Student: The target is ribosome-binding factor A from the Bacteroidota/Chlorobiota group: MSIRTERIAGEIMKALAAPLKRIAEELSAGFITVTEVRVSPDLQTARIYISVFGGRVTPTDVLAHIEEEEAGRLRAQVARSIQLRYAPQLRFYVDDSLDRAQRINALLDSVRPADEAEQGEGGATGEDDA

The starting antibody Fv, numbered sequentially along each chain, is: VH: DVQLQESGPSLVKPSQTLSLTCSVTGDSVTSGLWSWIRKFPGNRLEYMGYVFYDGEIYYNPSLKSRISITRDTSKNQYYLDLNSVTTEDTATYYCANIPLQYWGQGTLVTVSA VL: DIVLTQSPATLSVTPGNSVSLSCRASQSIDDMLHWYQQKSHESPRLLIKAASERMSGIPSRFSGSGSGTDFTLSINSVETEDFGMYFCQQTEKWPLTFGGGTKLEIK

The predicted pose of the binder on its target:
Amino acid sequence: MSIRTERIAGEIMKALAAPLKRIAEELSAGFITVTEVRVSPDLQTARIYISVFGGRVTPTDVLAHIEEEEAGRLRAQVARSIQLRYAPQLRFYVDDSLDRAQRINALLDSVRPADEAEQGEGGATGEDDA
Amino acid sequence: DVQLQESGPSLVKPSQTLSLTCSVTGDSVTSGLWSWIRKFPGNRLEYMGYVFYDGEIYYNPSLKSRISITRDTSKNQYYLDLNSVTTEDTATYYCANIPLQYWGQGTLVTVSA
Amino acid sequence: DIVLTQSPATLSVTPGNSVSLSCRASQSIDDMLHWYQQKSHESPRLLIKAASERMSGIPSRFSGSGSGTDFTLSINSVETEDFGMYFCQQTEKWPLTFGGGTKLEIK
């Protein structure tokens, strides 16, 4: 098991936030959210799972655009921001599990309207993922 | 072009330590991921472990109590030590980069009394 | 550990005919499956990465397919230089593991 691959995955997720927001605006795709990054144990591939919702284009069309027009630029931006000598190849996938979870949460909220004053503080600020 | 070359003894006695050297040219051991793989008689391949370019090491759990991988950046070499060998450790040993594009020629190590 | 099972163990073929080699994973590895060729007295050579991505310099008669647990290496119109051992390897989960190999030999 490698704490290093988990740390690298987190760094990639952070590095992709701004460029994916820009792409969503350019495509009128609503929101593009990275839901998971999985880095292979040999550090050669990063699988990037995205959720796309609330826009005029389908998640499949967004994925096609990223693969055809943005992948090289995104890889270069990731490489510059995360201090890896060999940036992994980025491969993008659609993840619809966030939409399912949001639909379930909306149903649960409709039966418990008053209890959402609490926000979890669950950031991993310690050393357990470095 | 990257080139790797294994060197070390071809015969080791049981209970001793098997020690091999990989000499790397065309790239730096501090700029890539470098691994040891072995091929048993009967063609089974086993990925033994690798060293990350900053020196962090990952071992196959099946070997972790017996295996050590180290490097010497001034010689651009990395090393395999396998302790307490038995005849079951007889194999051809390869050094290779990750993603296993450049391999050494391989060295047969026989463990025999 | 993820076990990769290759079949058949030996495949005899007349040059000019086409063949398919199978690799089956004990659990899903998405497309993180790679194919290697090893000829006698040589080191392994990477042919296909990520199930279907042919490496530079590899002839177009080689192709790979599959995802999840079932993967295939296809060789269209086998040439005499293609005989040797073929291994699959996964990079989904540590430790990285190889299949047991398929020997491709002349019929």

Tutor: Every structure and outcome here comes from computational prediction, not from measurement.

Student: What does heavy G32I do in CDR-H1?

Tutor: It comes out behind in the prediction. Gly32 only grazes target Tyr86, and with isoleucine the complex cannot be modelled confidently. A branched side chain may not fit this loop.

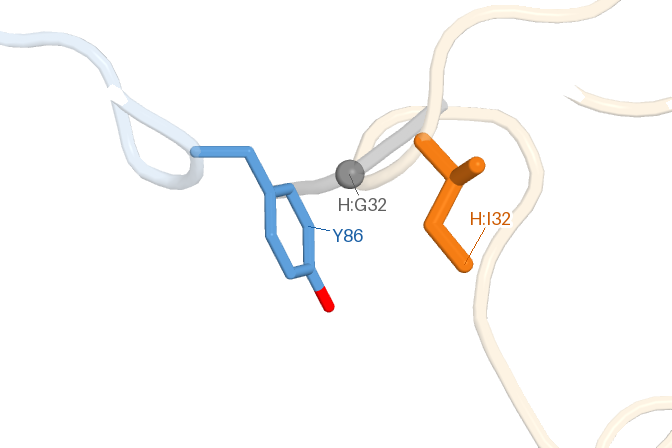
Heavy G32I near target Tyr86, with the old side chain gray, the new one orange and target residues blue. Here and below, any dashes link polar atoms that lie close in one sampled model; the text follows the consensus of the predictions, so the two can differ.

Student: And light K93D, in CDR-L3?

Tutor: It comes out level with the parent. Lysine brushes target Pro41, and aspartate brushes Pro41 and Met1, so this position seems too peripheral for its charge to matter.

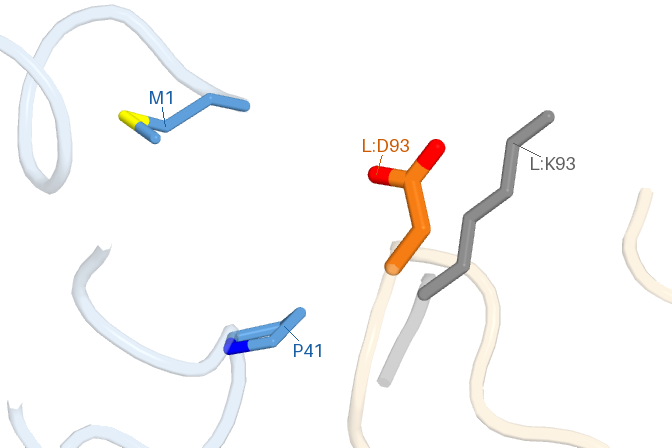
Light K93D with target Met1 and Pro41.

Student: What about heavy L33E/I57T/Y58E, spanning CDR-H1 and CDR-H2?

Tutor: This variant comes out ahead and becomes the parent. Glu33 packs against target Leu43 as leucine did, position 57 makes no steady contact either way, and Glu58 gives up tyrosine's hydrogen bond and packing with target Ser2. Added negative charge may suit this arginine-rich surface, but the contacts don't explain the gain, and no single edit can take credit.

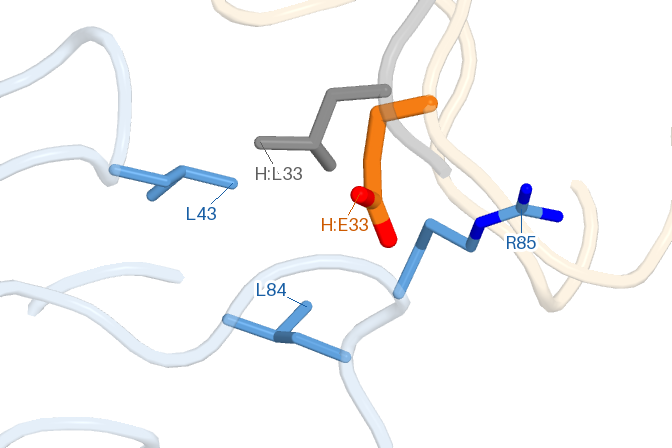
Heavy L33E with target Leu43, Leu84 and Arg85, the old binder laid onto the new pose.

Student: How does heavy F52I fare in CDR-H2?

Tutor: The prediction puts it far ahead, so it is carried forward. Phenylalanine lies against target Arg4 and Leu43, while isoleucine keeps only Arg4. Heavy Asp54 loses its salt bridge to Arg4, but heavy Glu33 now packs against target Leu84 and Arg85 and hydrogen-bonds to the Arg85 backbone. Removing the ring may let that target loop settle against the antibody.

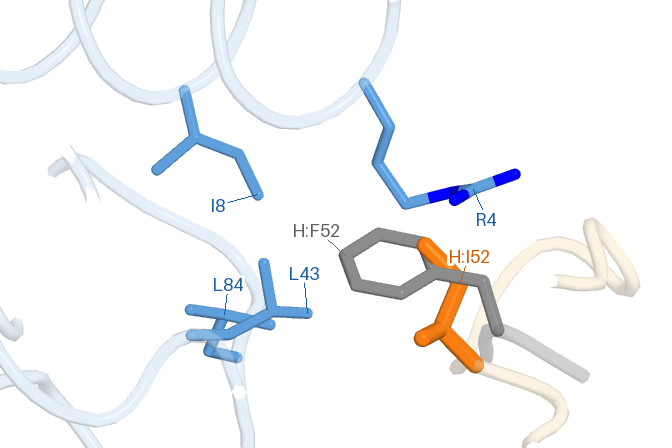
Heavy F52I among target Arg4, Ile8, Leu43 and Leu84.

Student: What happens with heavy S31E/P99L plus light D30S?

Tutor: That combination falls behind. Heavy position 31 stays marginal, and in CDR-H3, Leu99 rests on target Gln44 and Tyr86 as proline did. In CDR-L1, Ser30 replaces a salt bridge to target Arg47 with a hydrogen bond, and heavy Asp54 loses its bridge to target Arg7. Weaker charge pairing is a plausible cause, though the edits aren't separated.

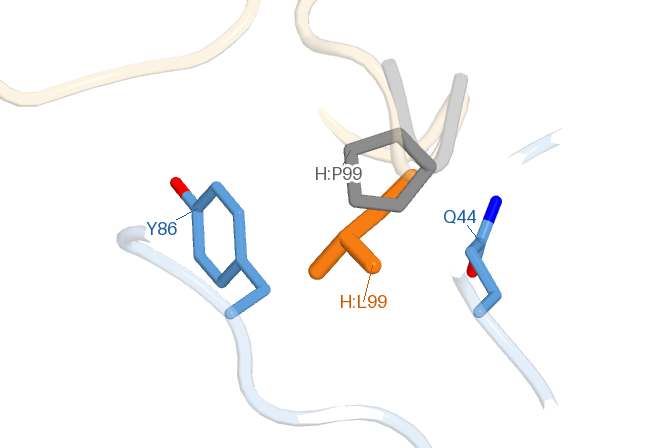
Heavy P99L with target Gln44 and Tyr86.

Student: And heavy N97D, in CDR-H3?

Tutor: The prediction is about unchanged, and the parent stays. Asparagine packs against target Tyr86 and hydrogen-bonds to it, whereas aspartate hardly reaches it. That contact appears dispensable.

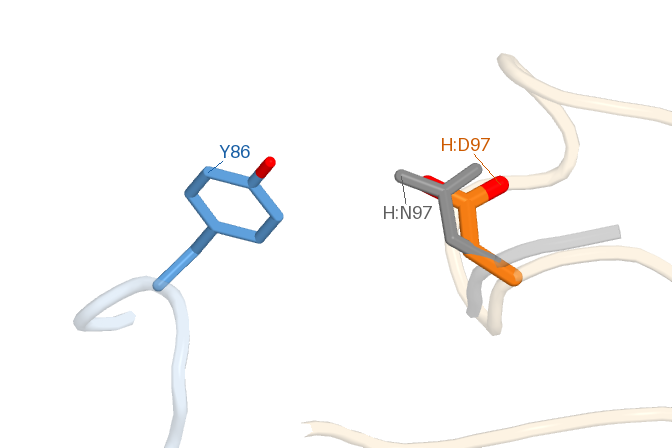
Heavy N97D beside target Tyr86.

Student: What of heavy Y50P/I98D with light D31E?

Tutor: It comes out far behind, with no reliable model of the complex. In the parent, heavy Tyr50 of CDR-H2 hydrogen-bonds to target Arg4 and the Pro41 backbone, and packs against Arg4 and Leu43. Heavy Ile98 also touches Leu43, and light Asp31 pairs with target Arg91. Losing the ring and putting charge beside a leucine could both hurt, but the blame can't be divided.

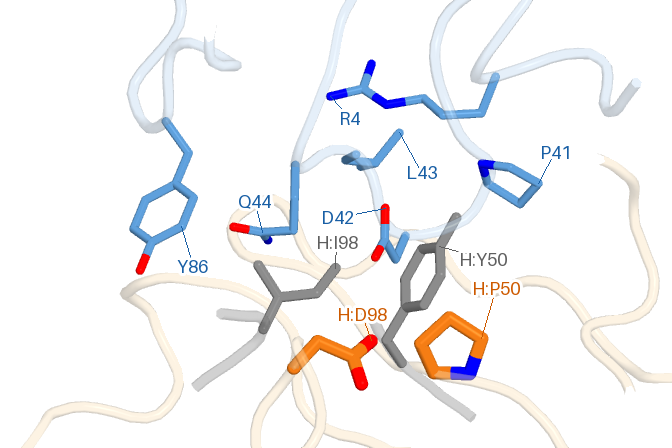
Heavy Y50P/I98D with target Arg4, Pro41, Leu43 and neighboring residues.

Student: How does heavy I52L compare?

Tutor: Leucine comes out behind isoleucine. It keeps target Arg4 and reaches Leu43, as phenylalanine did. Heavy Tyr50 loses Leu43, heavy Thr57 loses a backbone hydrogen bond to Arg4, and heavy Asp54 switches from target Arg7 to Arg4. Branching close to the backbone may leave more room for these neighbors.

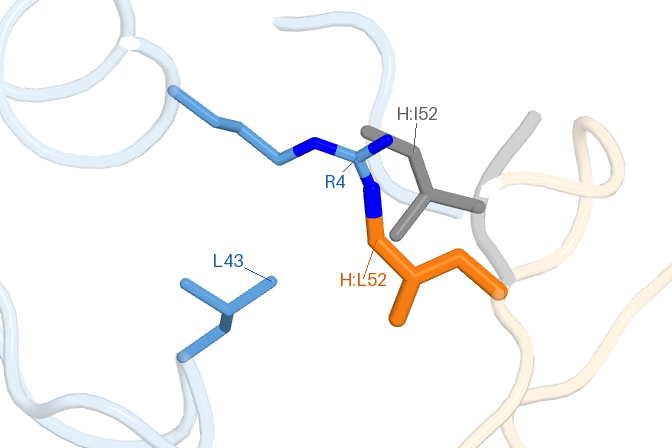
Heavy I52L with target Arg4 and Leu43.

Student: And heavy G32E/I52P with light L96F?

Tutor: This one lands far behind, and its placement on the target is uncertain. It alters heavy Gly32, which skims target Arg85, heavy Ile52 against target Arg4, and light Leu96 of CDR-L3 against target Pro41 and Asp42. Crowding or a distorted backbone could be responsible, with no one edit singled out.

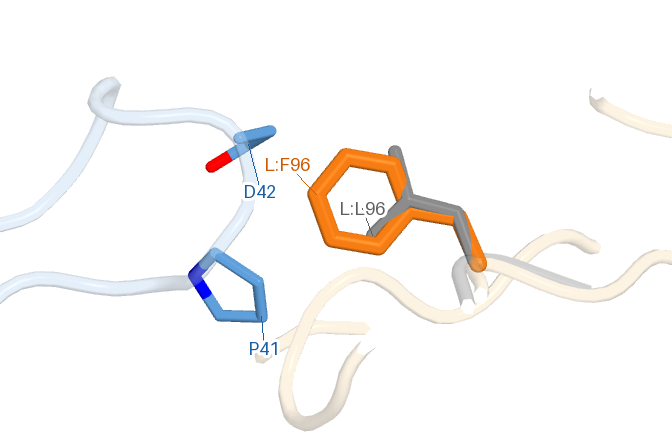
Light L96F near target Pro41 and Asp42, the variant laid onto the parent's pose.

Student: What does heavy D27T/I98T/P99E give?

Tutor: It comes out behind the parent. In CDR-H1, Thr27 drops aspartate's salt bridge and packing with target Arg85. Thr98 trades packing on target Leu43 for a hydrogen bond to Gln44, while Glu99 keeps proline's partners. Heavy Glu33 also loses Arg85, so a looser hold on that arginine may contribute.

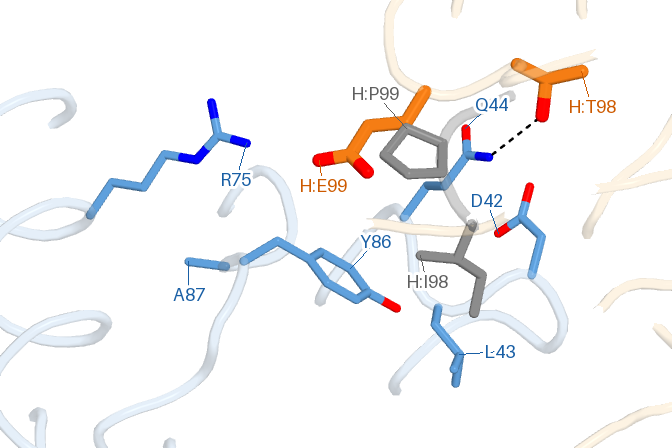
Heavy I98T/P99E with target Leu43, Gln44, Tyr86 and nearby residues.

Student: What about heavy N97Y?

Tutor: The prediction places it behind. Tyrosine hardly touches target Tyr86, but that was also true of the tolerated aspartate. The likelier cost is indirect: heavy Glu33 leaves target Leu84 and Arg85 for a hydrogen bond to Gln44, perhaps because the bulky ring shifts the fit.

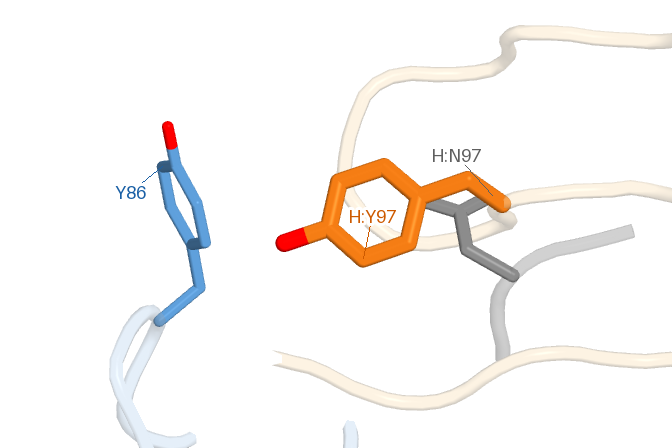
Heavy N97Y beside target Tyr86.

Student: And heavy D27T alone?

Tutor: By itself it comes out far behind. Neutral threonine loses the salt bridge to target Arg85 and finds no steady partner. Heavy Glu33 stops packing against target Leu84 and Arg85, and heavy Asp54 loses target Arg7, suggesting that Asp27 anchors the wider arrangement. The contacts don't explain why the triple variant containing it suffers less.

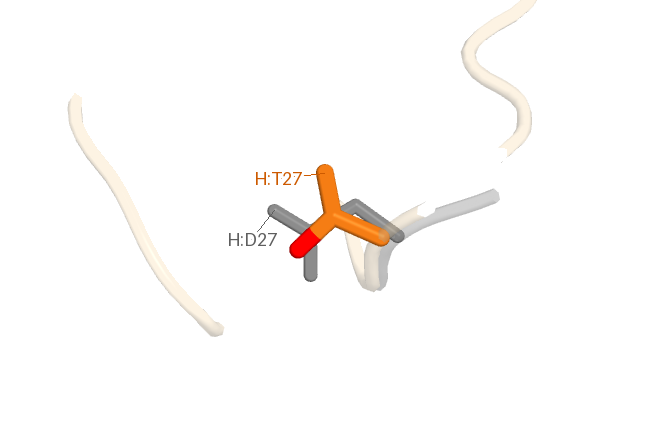
Heavy D27T, the old binder laid onto the new pose, with no target residue close enough to draw.

Student: How about heavy E33M?

Tutor: Methionine comes out behind. It packs against target Leu43, giving up glutamate's contacts with Leu84 and Arg85. Its side chain cannot match a carboxylate as a hydrogen-bond acceptor for the Arg85 backbone, which probably explains why glutamate suits this parent better.

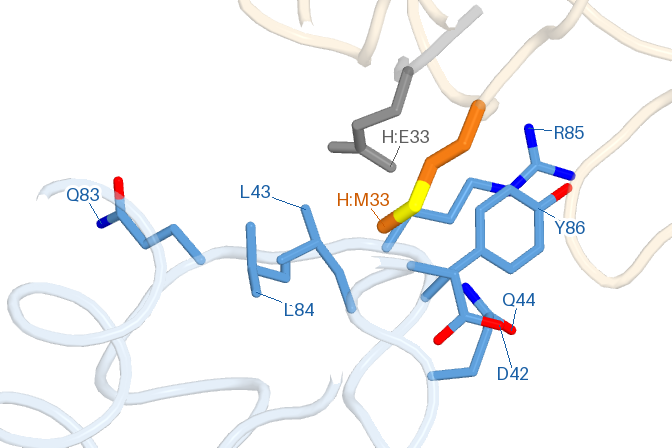
Heavy E33M with target Leu43, Leu84, Arg85 and surrounding residues.

Student: What follows from heavy S31R/I98M plus light E92P?

Tutor: The variant comes out far behind, without a trustworthy binding pose. Heavy Ser31 lies near target Arg85, where another arginine could be repelled, and heavy Ile98 packs against target Leu43. Light Glu92 in CDR-L3 forms salt bridges with target Arg38 and Arg47, which proline cannot do. Any of these edits could contribute.

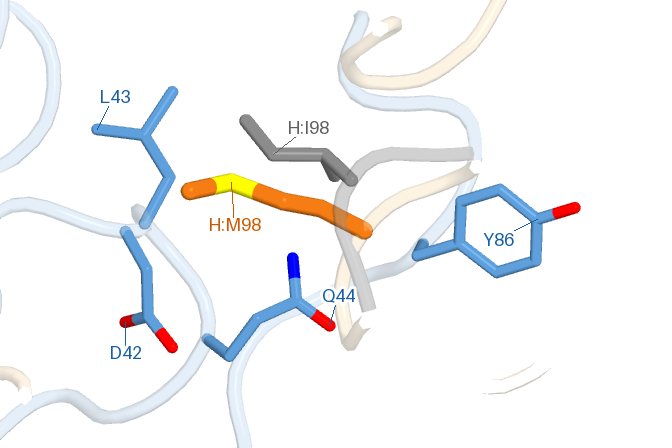
Heavy I98M near target Asp42, Leu43, Gln44 and Tyr86, the variant laid onto the parent's pose.

Student: And heavy E56D, in CDR-H2?

Tutor: It comes out ahead in the prediction and becomes the parent. Glutamate forms salt bridges with target Arg4 and Arg7, while aspartate keeps only Arg4. The shorter, less flexible side chain may hold that pairing more economically, but the contacts alone don't account for the gain.

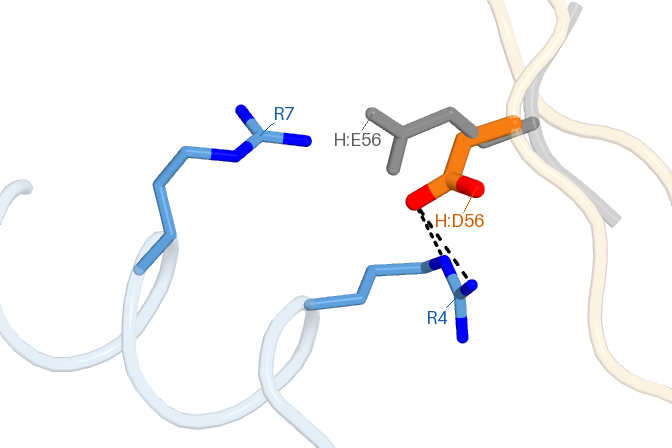
Heavy E56D with target Arg4 and Arg7.

Student: What does light L96A do?

Tutor: The prediction leaves it far behind. Leucine packs against target Pro41 and Asp42, whereas alanine makes no steady contact. Heavy Ile98 also loses target Leu43, and heavy Asn97 loses Tyr86, despite some new contacts elsewhere. Leucine probably fills space that keeps this target loop seated.

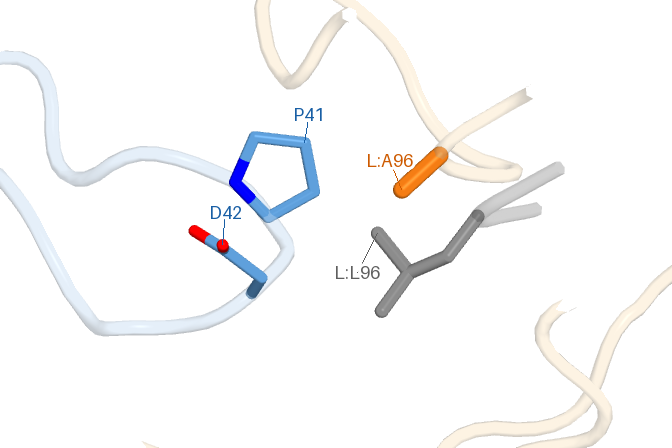
Light L96A with target Pro41 and Asp42.

Student: Which design is best overall?

Tutor: The one carrying heavy L33E/F52I/E56D/I57T/Y58E, with the light chain unchanged. It comes out far ahead of the start, with a confidently predicted interface: VH: DVQLQESGPSLVKPSQTLSLTCSVTGDSVTSGEWSWIRKFPGNRLEYMGYVIYDGDTEYNPSLKSRISITRDTSKNQYYLDLNSVTTEDTATYYCANIPLQYWGQGTLVTVSA VL: DIVLTQSPATLSVTPGNSVSLSCRASQSIDDMLHWYQQKSHESPRLLIKAASERMSGIPSRFSGSGSGTDFTLSINSVETEDFGMYFCQQTEKWPLTFGGGTKLEIK

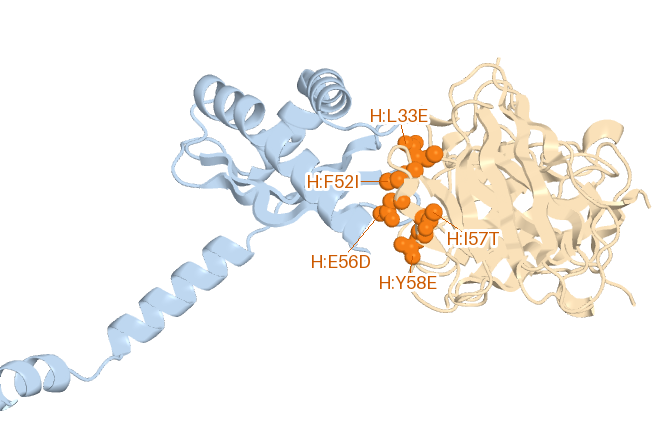
The final complex, with the target pale blue, the binder pale orange and side chains that differ from the start as orange spheres.

Student: So what does this target want from a binder?

Tutor: The predictions favor acidic side chains facing its arginines. Heavy Asp27 pairs with target Arg85, while heavy Glu33 holds that residue's backbone. Heavy Asp54 meets target Arg7, and heavy Asp56 and Glu58 meet Arg4. Light Asp30 and Glu92 pair with target Arg47, and light Asp31 with Arg91, though these are never tested singly.

They also favor well-fitted packing. Light Leu96 and Trp94 and heavy Tyr50 and Ile98 surround the target loop from Pro41 to Leu43. At heavy 52, isoleucine is preferred to leucine or phenylalanine against target Arg4.

The predictions argue against replacing the acids at heavy 27 and 33, shrinking light Leu96, or adding bulk at heavy 32 or 97. Extra negative charge is no help in itself: aspartate at light 93 or heavy 97 changes little, so an acid seems to need a partner within reach.